Client: A tryptophan stands out on the helical face of my target, a four helix bundle protein, and I have a 71-residue minibinder for that face.

The target sequence is: MSINSYRDILVWQQAMELVTAIYKSTETWPREEIYGLTSQIRRAAVSIPANIAEGYGRDTRGAYQQFLRIAQGSLKEMETHLLIAEQLGFIAKERAEPIMAMGESIGKLLRLLIRKLSET

The starting binder is: QSFFSKKPKEGDWKEYREEFRKALEAYLKEQEEKGRTSDAVAFARQALSQIDKLSDVRVWVAAQLFQKLTQ

Here is the predicted structure of the unmutated complex.
């Protein structure tokens, strides 16, 4: 099986940029969150490109789709943690919005790829 | 470029993982000696702590992220 490498590369590249944005924005969060929300959001963010890359290397459409669905879950988890951080005052809405926009773009690409893998 | 930007062939993953481990250790030692903290230092610590548990592909992804964060 082979997926259009342009879109696969694009979603992976956007996910990599998202991780760097998360690490940079969380560096200033309260120290007591190092093993709490900071650790959780960083883990969720890193899982997105990791699962895209895992799926890309698979030989079957079903295996690839499974990894992309895991990436979707990680994206939703990261977004939830970011919203919690905003509500707790760890990040200003204006700083969170660009990160949420990156997540939205990634989410659209993931949905497209998963839909295509389900067709035929 | 670097050794880490090239995705390894199937037989080269052991060497790649060990070279990445060495790079993480060297980076952390240098940064700790200089008293530096950063998002890249935090990433490197977590990557090193997980390196034996990560799949080969995840190690490659971690190396790409490490390069982006340390540029």
């Amino acid at each position: 099986m082979s997926i259009n490498s342009y879109r696969d590369i694009l979603v992976w590249q956007q996910a990599m940029e998202l991780v760097t944005a998360i690490y940079k924005s969380t560096e200033t969060w309260p120290r007591e969150e190092i093993y709490g929300l900071t650790s959780q959001i960083r883990r969720a963010a890193v899982s997105i490109p990791a699962n895209i890359a895992e799926g890309y290397g698979r030989d079957t459409r079903g295996a690839y789709q499974q990894f992309l669905r895991i990436a979707q879950g990680s994206l939703k988890e990261m977004e939830t943690h970011l919203l919690i951080a905003e509500q707790l005052g760890f990040i200003a809405k204006e700083r969170a919005e660009p990160i949420m926009a990156m997540g939205e773009s990634i989410g659209k690409l993931l949905r497209l790829l998963i839909r295509k893998l389900s067709e035929t | 470029q670097s050794f880490f930007s090239k995705k390894p062939k199937e037989g080269d993953w052991k060497e790649y993982r060990e070279e990445f481990r060495k790079a993480l250790e060297a980076y952390l030692k240098e940064q700790e000696e200089k008293g530096r903290t950063s998002d890249a230092v935090a990433f490197a610590r977590q990557a090193l702590s997980q390196i034996d548990k990560l799949s080969d592909v995840r190690v490659w992804v971690a190396a790409q992220l490490f390069q982006k964060l340390t540029q």

How do they meet?

Consultant: Every structure and every verdict on binding here comes from computation rather than measurement. The binder's third helix runs along target Trp12, a nonpolar patch around Met16, Val19 and Val46, and a stretch leading to Glu54. Its second helix rests against target Tyr23.

Client: What happens with Q46A and R58E?

Consultant: The calculation disfavors this candidate. Binder Gln46, in helix 2, only grazes the target, but Arg58 in helix 3 lies against target Ala50, hydrogen-bonds to Asn51 and forms a salt bridge with Glu54. A glutamate there would plausibly repel Glu54, though the edits are paired and the candidate has no reliable pose.

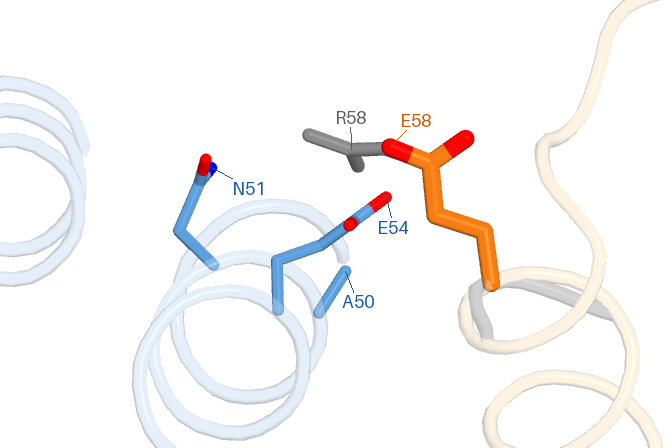
R58E overlaid on the earlier pose near target Ala50, Asn51 and Glu54, with the old side chain gray, the new one orange and target residues blue. Throughout, dashed lines are the polar contacts of just the one model drawn; a bond that most other predictions lack is treated as absent in the text.

Client: And D39M with L65Y?

Consultant: They are predicted to be deleterious. Binder Asp39, in helix 2, touches target Tyr23 near the like-charged Glu27, while Leu65 in helix 3 nestles against target Met16, Val19 and Val46. Methionine removes the charge, but tyrosine may be too bulky for the nonpolar patch. The new contacts are uncertain.

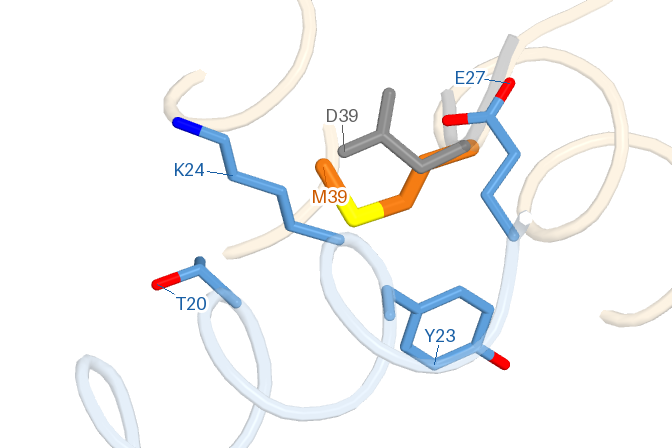
D39M superimposed on the earlier pose, with target Thr20, Tyr23, Lys24 and Glu27.

Client: How about V61F and L65T, both in helix 3?

Consultant: That pair is disfavored. Binder Val61 sits against target Ala50, where a phenyl ring may lack room, and threonine at 65 would offer the nonpolar patch less hydrocarbon. With no dependable placement, either explanation is conjecture.

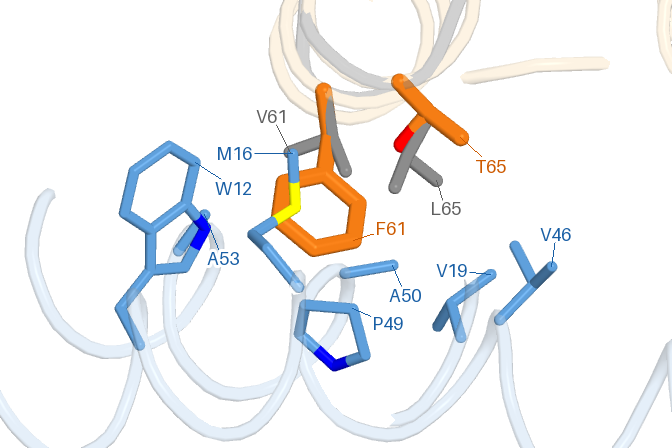
V61F and L65T laid onto the earlier pose, with target residues including Met16, Val19, Val46 and Ala50.

Client: What do L65A and K68H do?

Consultant: The prediction is a deleterious change. Alanine would give up most of the leucine's reach, and histidine, usually uncharged, is a poor substitute in the salt bridge between binder Lys68 on helix 3 and target Glu17. The modelled complex is too uncertain to confirm either loss.

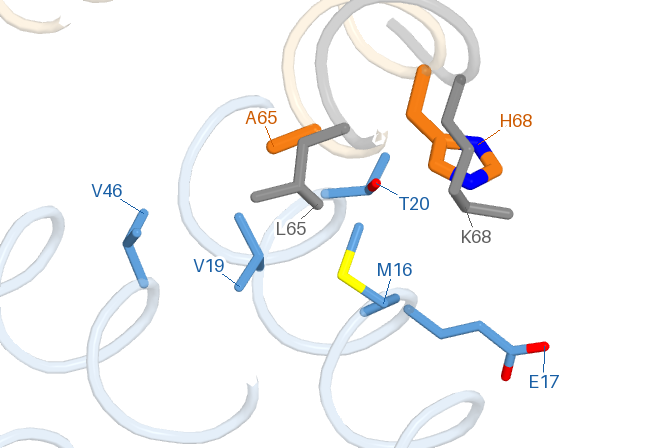
L65A and K68H beside target Met16, Glu17, Val19, Thr20 and Val46.

Client: Suppose the edits are S55Y and L65Y.

Consultant: They are disfavored by the calculation. Binder Ser55, in the loop before helix 3, hydrogen-bonds to target Glu54, and tyrosine would hold its hydroxyl much farther out. Both candidates with Tyr65 lack a trustworthy pose, which casts suspicion on that ring without isolating it.

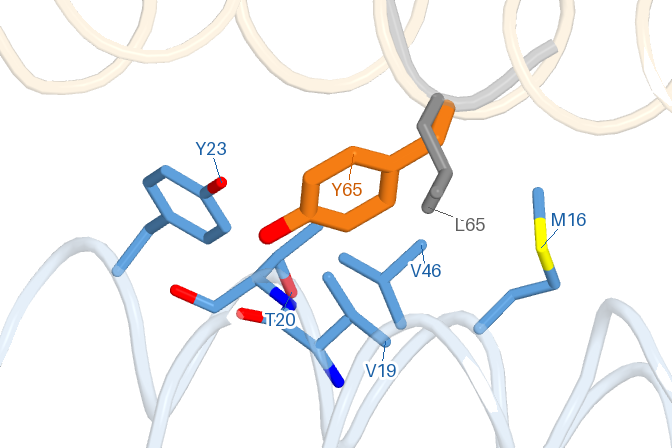
L65Y placed on the earlier pose among target Met16, Val19, Thr20, Tyr23 and Val46.

Client: And L65E with K68T?

Consultant: This candidate is predicted to be deleterious. Its placement is unresolved, but in the starting arrangement glutamate would push a charge into the nonpolar patch, and threonine could not keep the salt bridge to target Glu17.

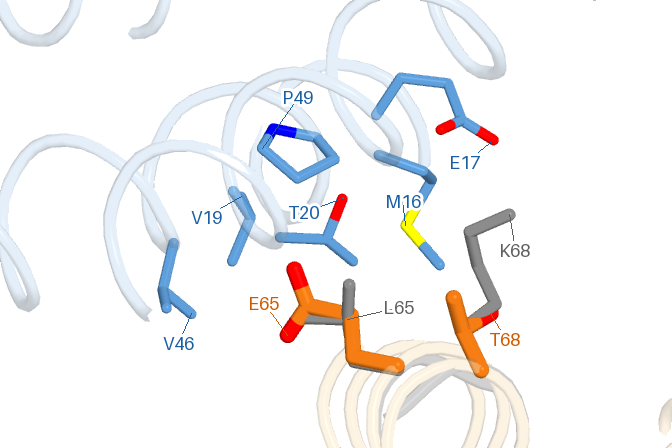
L65E and K68T overlaid on the earlier pose, with target residues including Met16, Glu17, Val19 and Val46.

Client: What about V57L and L65I?

Consultant: The calculation disfavors them. Binder Val57, early in helix 3, leans on target Ala53 and Glu54, and a longer leucine might crowd them. Isoleucine keeps position 65 nonpolar while changing its shape. No firm pose emerges, so contacts cannot assign the blame.

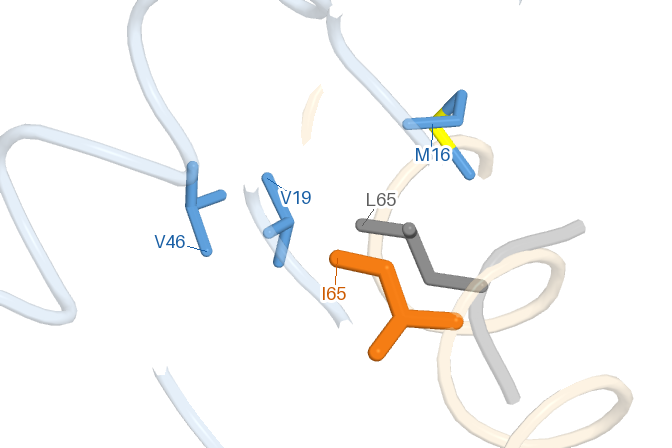
L65I next to target Met16, Val19 and Val46.

Client: How does F43V fare alone?

Consultant: It is predicted to be deleterious. Binder Phe43, in helix 2, rests on target Tyr23. The candidate cannot be placed with confidence, but valine is probably too short to replace that contact between aromatic side chains.

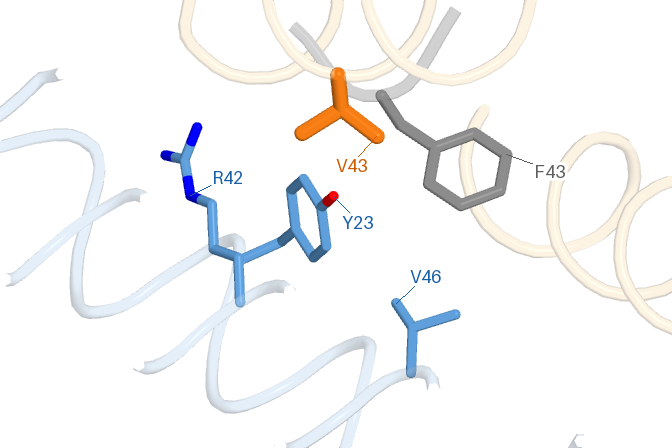
F43V superimposed on the earlier pose near target Tyr23, Arg42 and Val46.

Client: And S38Y with R58L?

Consultant: They are disfavored, so the start remains the best design so far. Binder Ser38, in a loop, only brushes target Glu27. Leucine at 58 cannot reproduce arginine's polar bonds to target Asn51 and Glu54, a likely cost, although the new arrangement is unclear.

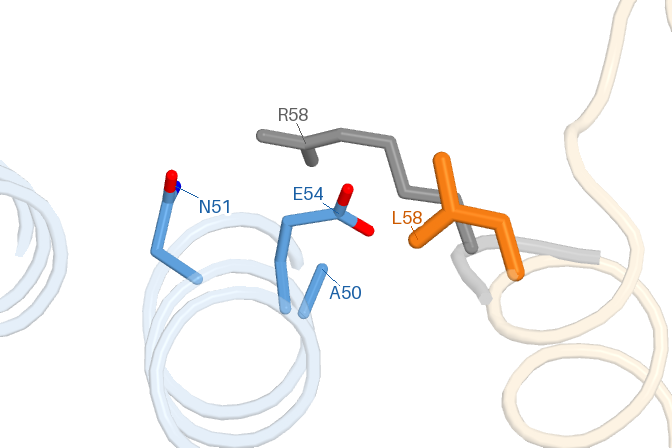
R58L beside target Ala50, Asn51 and Glu54.

Client: What comes of A42S and L65I?

Consultant: This candidate is favored by the calculation and becomes the best design so far. Binder Ser42 in helix 2 skims target Arg42 as alanine does, and Ile65 meets the same Met16, Val19 and Val46 as leucine. Elsewhere, binder Arg58 loses its close packing against target Glu54. These contacts do not explain the gain. Since L65I also appears in a disfavored pair, its companion edit evidently matters.

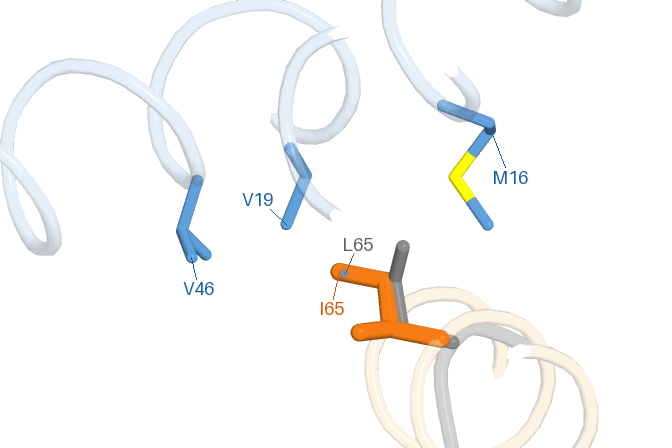
L65I with target Met16, Val19 and Val46.

Client: Building on that, what does D39P do?

Consultant: It is predicted to be beneficial and is carried forward. Binder Asp39 touches target Tyr23 but holds a negative charge near Glu27, whereas proline fits against Tyr23, Lys24 and Glu27. The gain probably reflects less repulsion and broader packing, and proline is generally well tolerated at the start of a helix, as here.

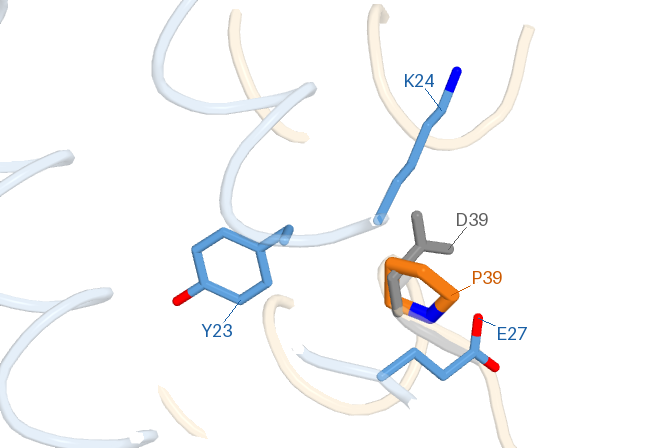
D39P against target Tyr23, Lys24 and Glu27.

Client: What about R58Q by itself?

Consultant: The calculation disfavors it. Glutamine makes only glancing contact with target Ala50 and Glu54, giving up the hydrogen bond to Asn51 and the salt bridge. This isolates binder Arg58 and suggests that its reach and charged, hydrogen-bonding tip suit the spot.

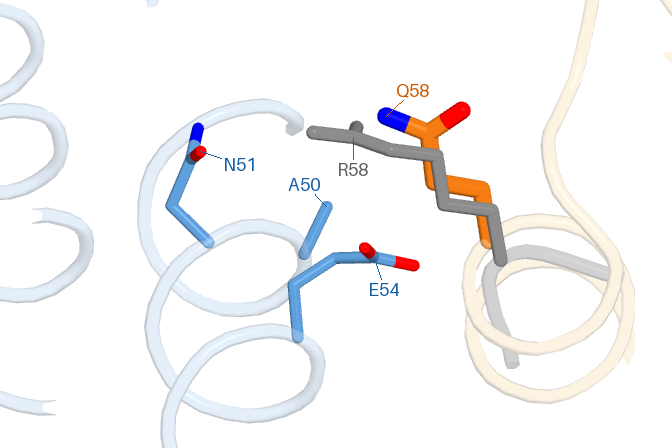
R58Q near target Ala50, Asn51 and Glu54.

Client: And Q1I together with Q46W?

Consultant: The pair is favored, and both edits join the best design so far. Neither binder glutamine holds a steady contact. Now Ile1, in the N-terminal loop, reaches target Ile9, and Trp46 on helix 2 covers target Val46. Added nonpolar contact is the likely reason, though the credit cannot be divided.

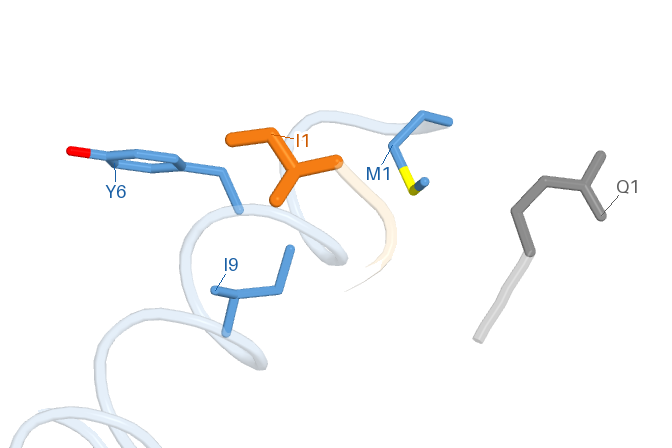
Q1I with the old binder laid onto the new pose, near target Met1, Tyr6 and Ile9.

Client: How do P39Y and W60L compare?

Consultant: They are predicted to be strongly deleterious. Binder Tyr39 keeps proline's neighbors and adds a backbone hydrogen bond to target Glu27. But binder Trp60 in helix 3 lies against target Trp12, and leucine finds no lasting contact. Packing also disappears between binder Ser42 and target Tyr23, and between binder Lys68 and target Glu17. Losing the tryptophan pairing is a plausible cause, though tyrosine may disturb the fit too.

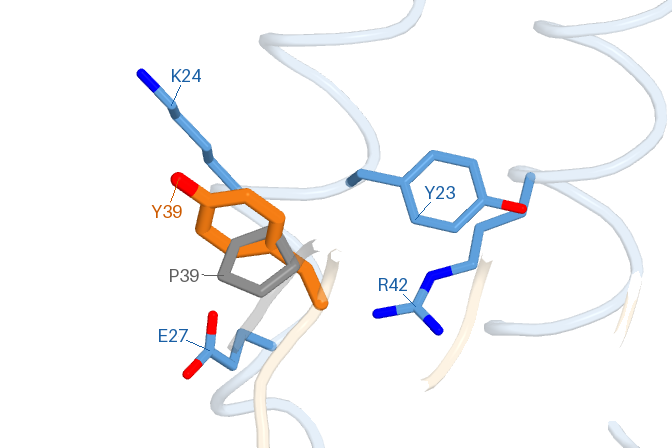
P39Y among target Tyr23, Lys24, Glu27 and Arg42.

Client: What about R58K and K68E?

Consultant: The calculation disfavors them heavily. Binder Lys58 stays positive but keeps only the contact with target Ala50. Binder Lys68 lies along target Met16, Glu17 and Thr20, whereas glutamate hardly reaches Met16 and Thr20 and may be repelled by Glu17. Binder Ile65 also loses target Val46, and binder Leu69 loses target Tyr23, suggesting a wider loosening of helix 3.

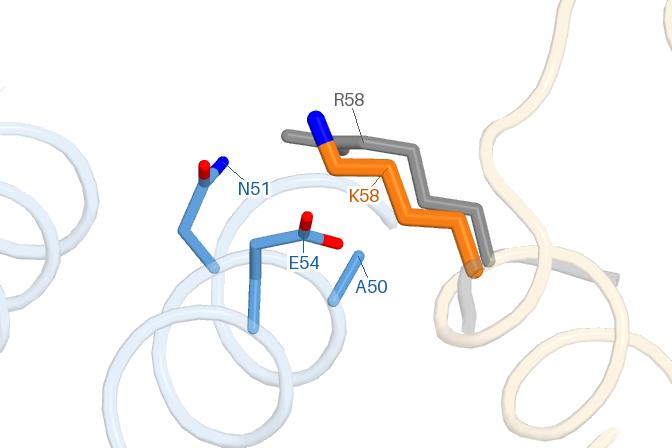
R58K beside target Ala50, Asn51 and Glu54.

Client: And F3Y with S42R?

Consultant: That candidate is disfavored by a large margin. In the binder's N-terminal loop, Tyr3 keeps phenylalanine's contact with target Trp12 and adds Ile9. In the best design so far, Ser42 touches target Tyr23 and hydrogen-bonds to Glu27. Arginine there gains a salt bridge to Glu27 but approaches the target's own Arg31 and Arg42, while binder Leu69 loses target Tyr23. Repulsion and crowding may outweigh the added contacts, though neither edit is isolated.

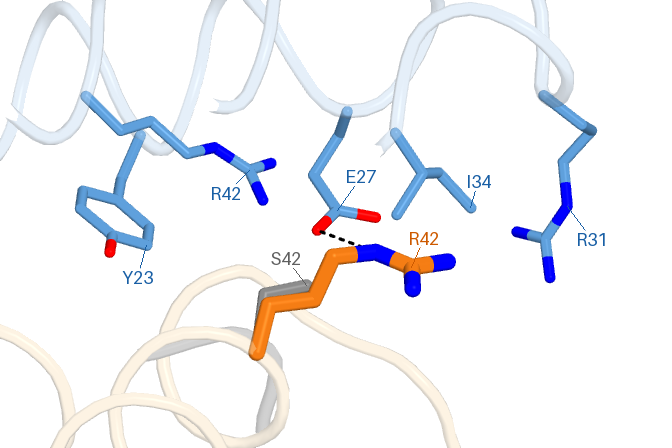
S42R with target Tyr23, Glu27, Arg31, Ile34 and Arg42.

Client: Which design comes out best overall?

Consultant: The one carrying Q1I, D39P, A42S, Q46W and L65I. The calculation favors it greatly over the start, and its interface is predicted with confidence.

Its sequence is: ISFFSKKPKEGDWKEYREEFRKALEAYLKEQEEKGRTSPAVSFARWALSQIDKLSDVRVWVAAQIFQKLTQ

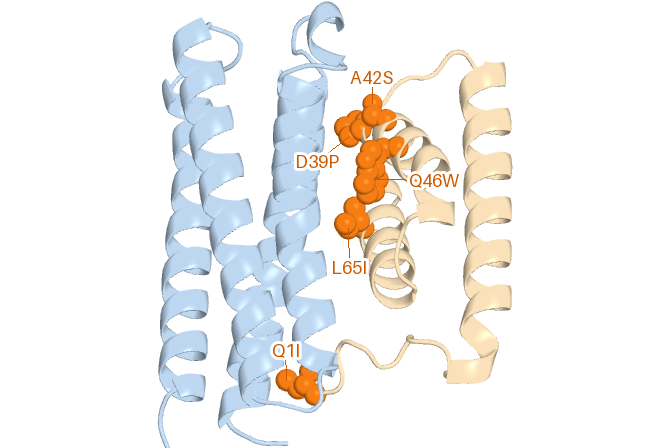
The whole final complex, with the target pale blue, the binder pale orange and the side chains that differ from the start as orange spheres.

Client: So what does this target want from a binder?

Consultant: The predictions favor a closely fitted nonpolar face with well-placed polar partners. On binder helix 3, that means Trp60 against target Trp12, compact valines at 57 and 61, and an aliphatic side chain such as Ile65 against target Met16, Val19 and Val46. Binder Arg58 supplies the bonds to target Asn51 and Glu54, with Ser55 alongside, and binder Lys68 lies by target Glu17.

On helix 2, they favor uncharged Pro39, small Ser42 and aromatic Phe43 around target Tyr23. Binder Trp46 and Ile1 extend the nonpolar contact. The evidence is clearest for Pro39, Phe43 and Arg58, where edits stand alone; the rest depends on pairs.

The predictions argue against an acid at binder 39, 58 or 68, shrinking the aromatics at 43 or 60, a tiny, polar or aromatic residue at 65, and a long positive side chain at 42 near the target's arginines.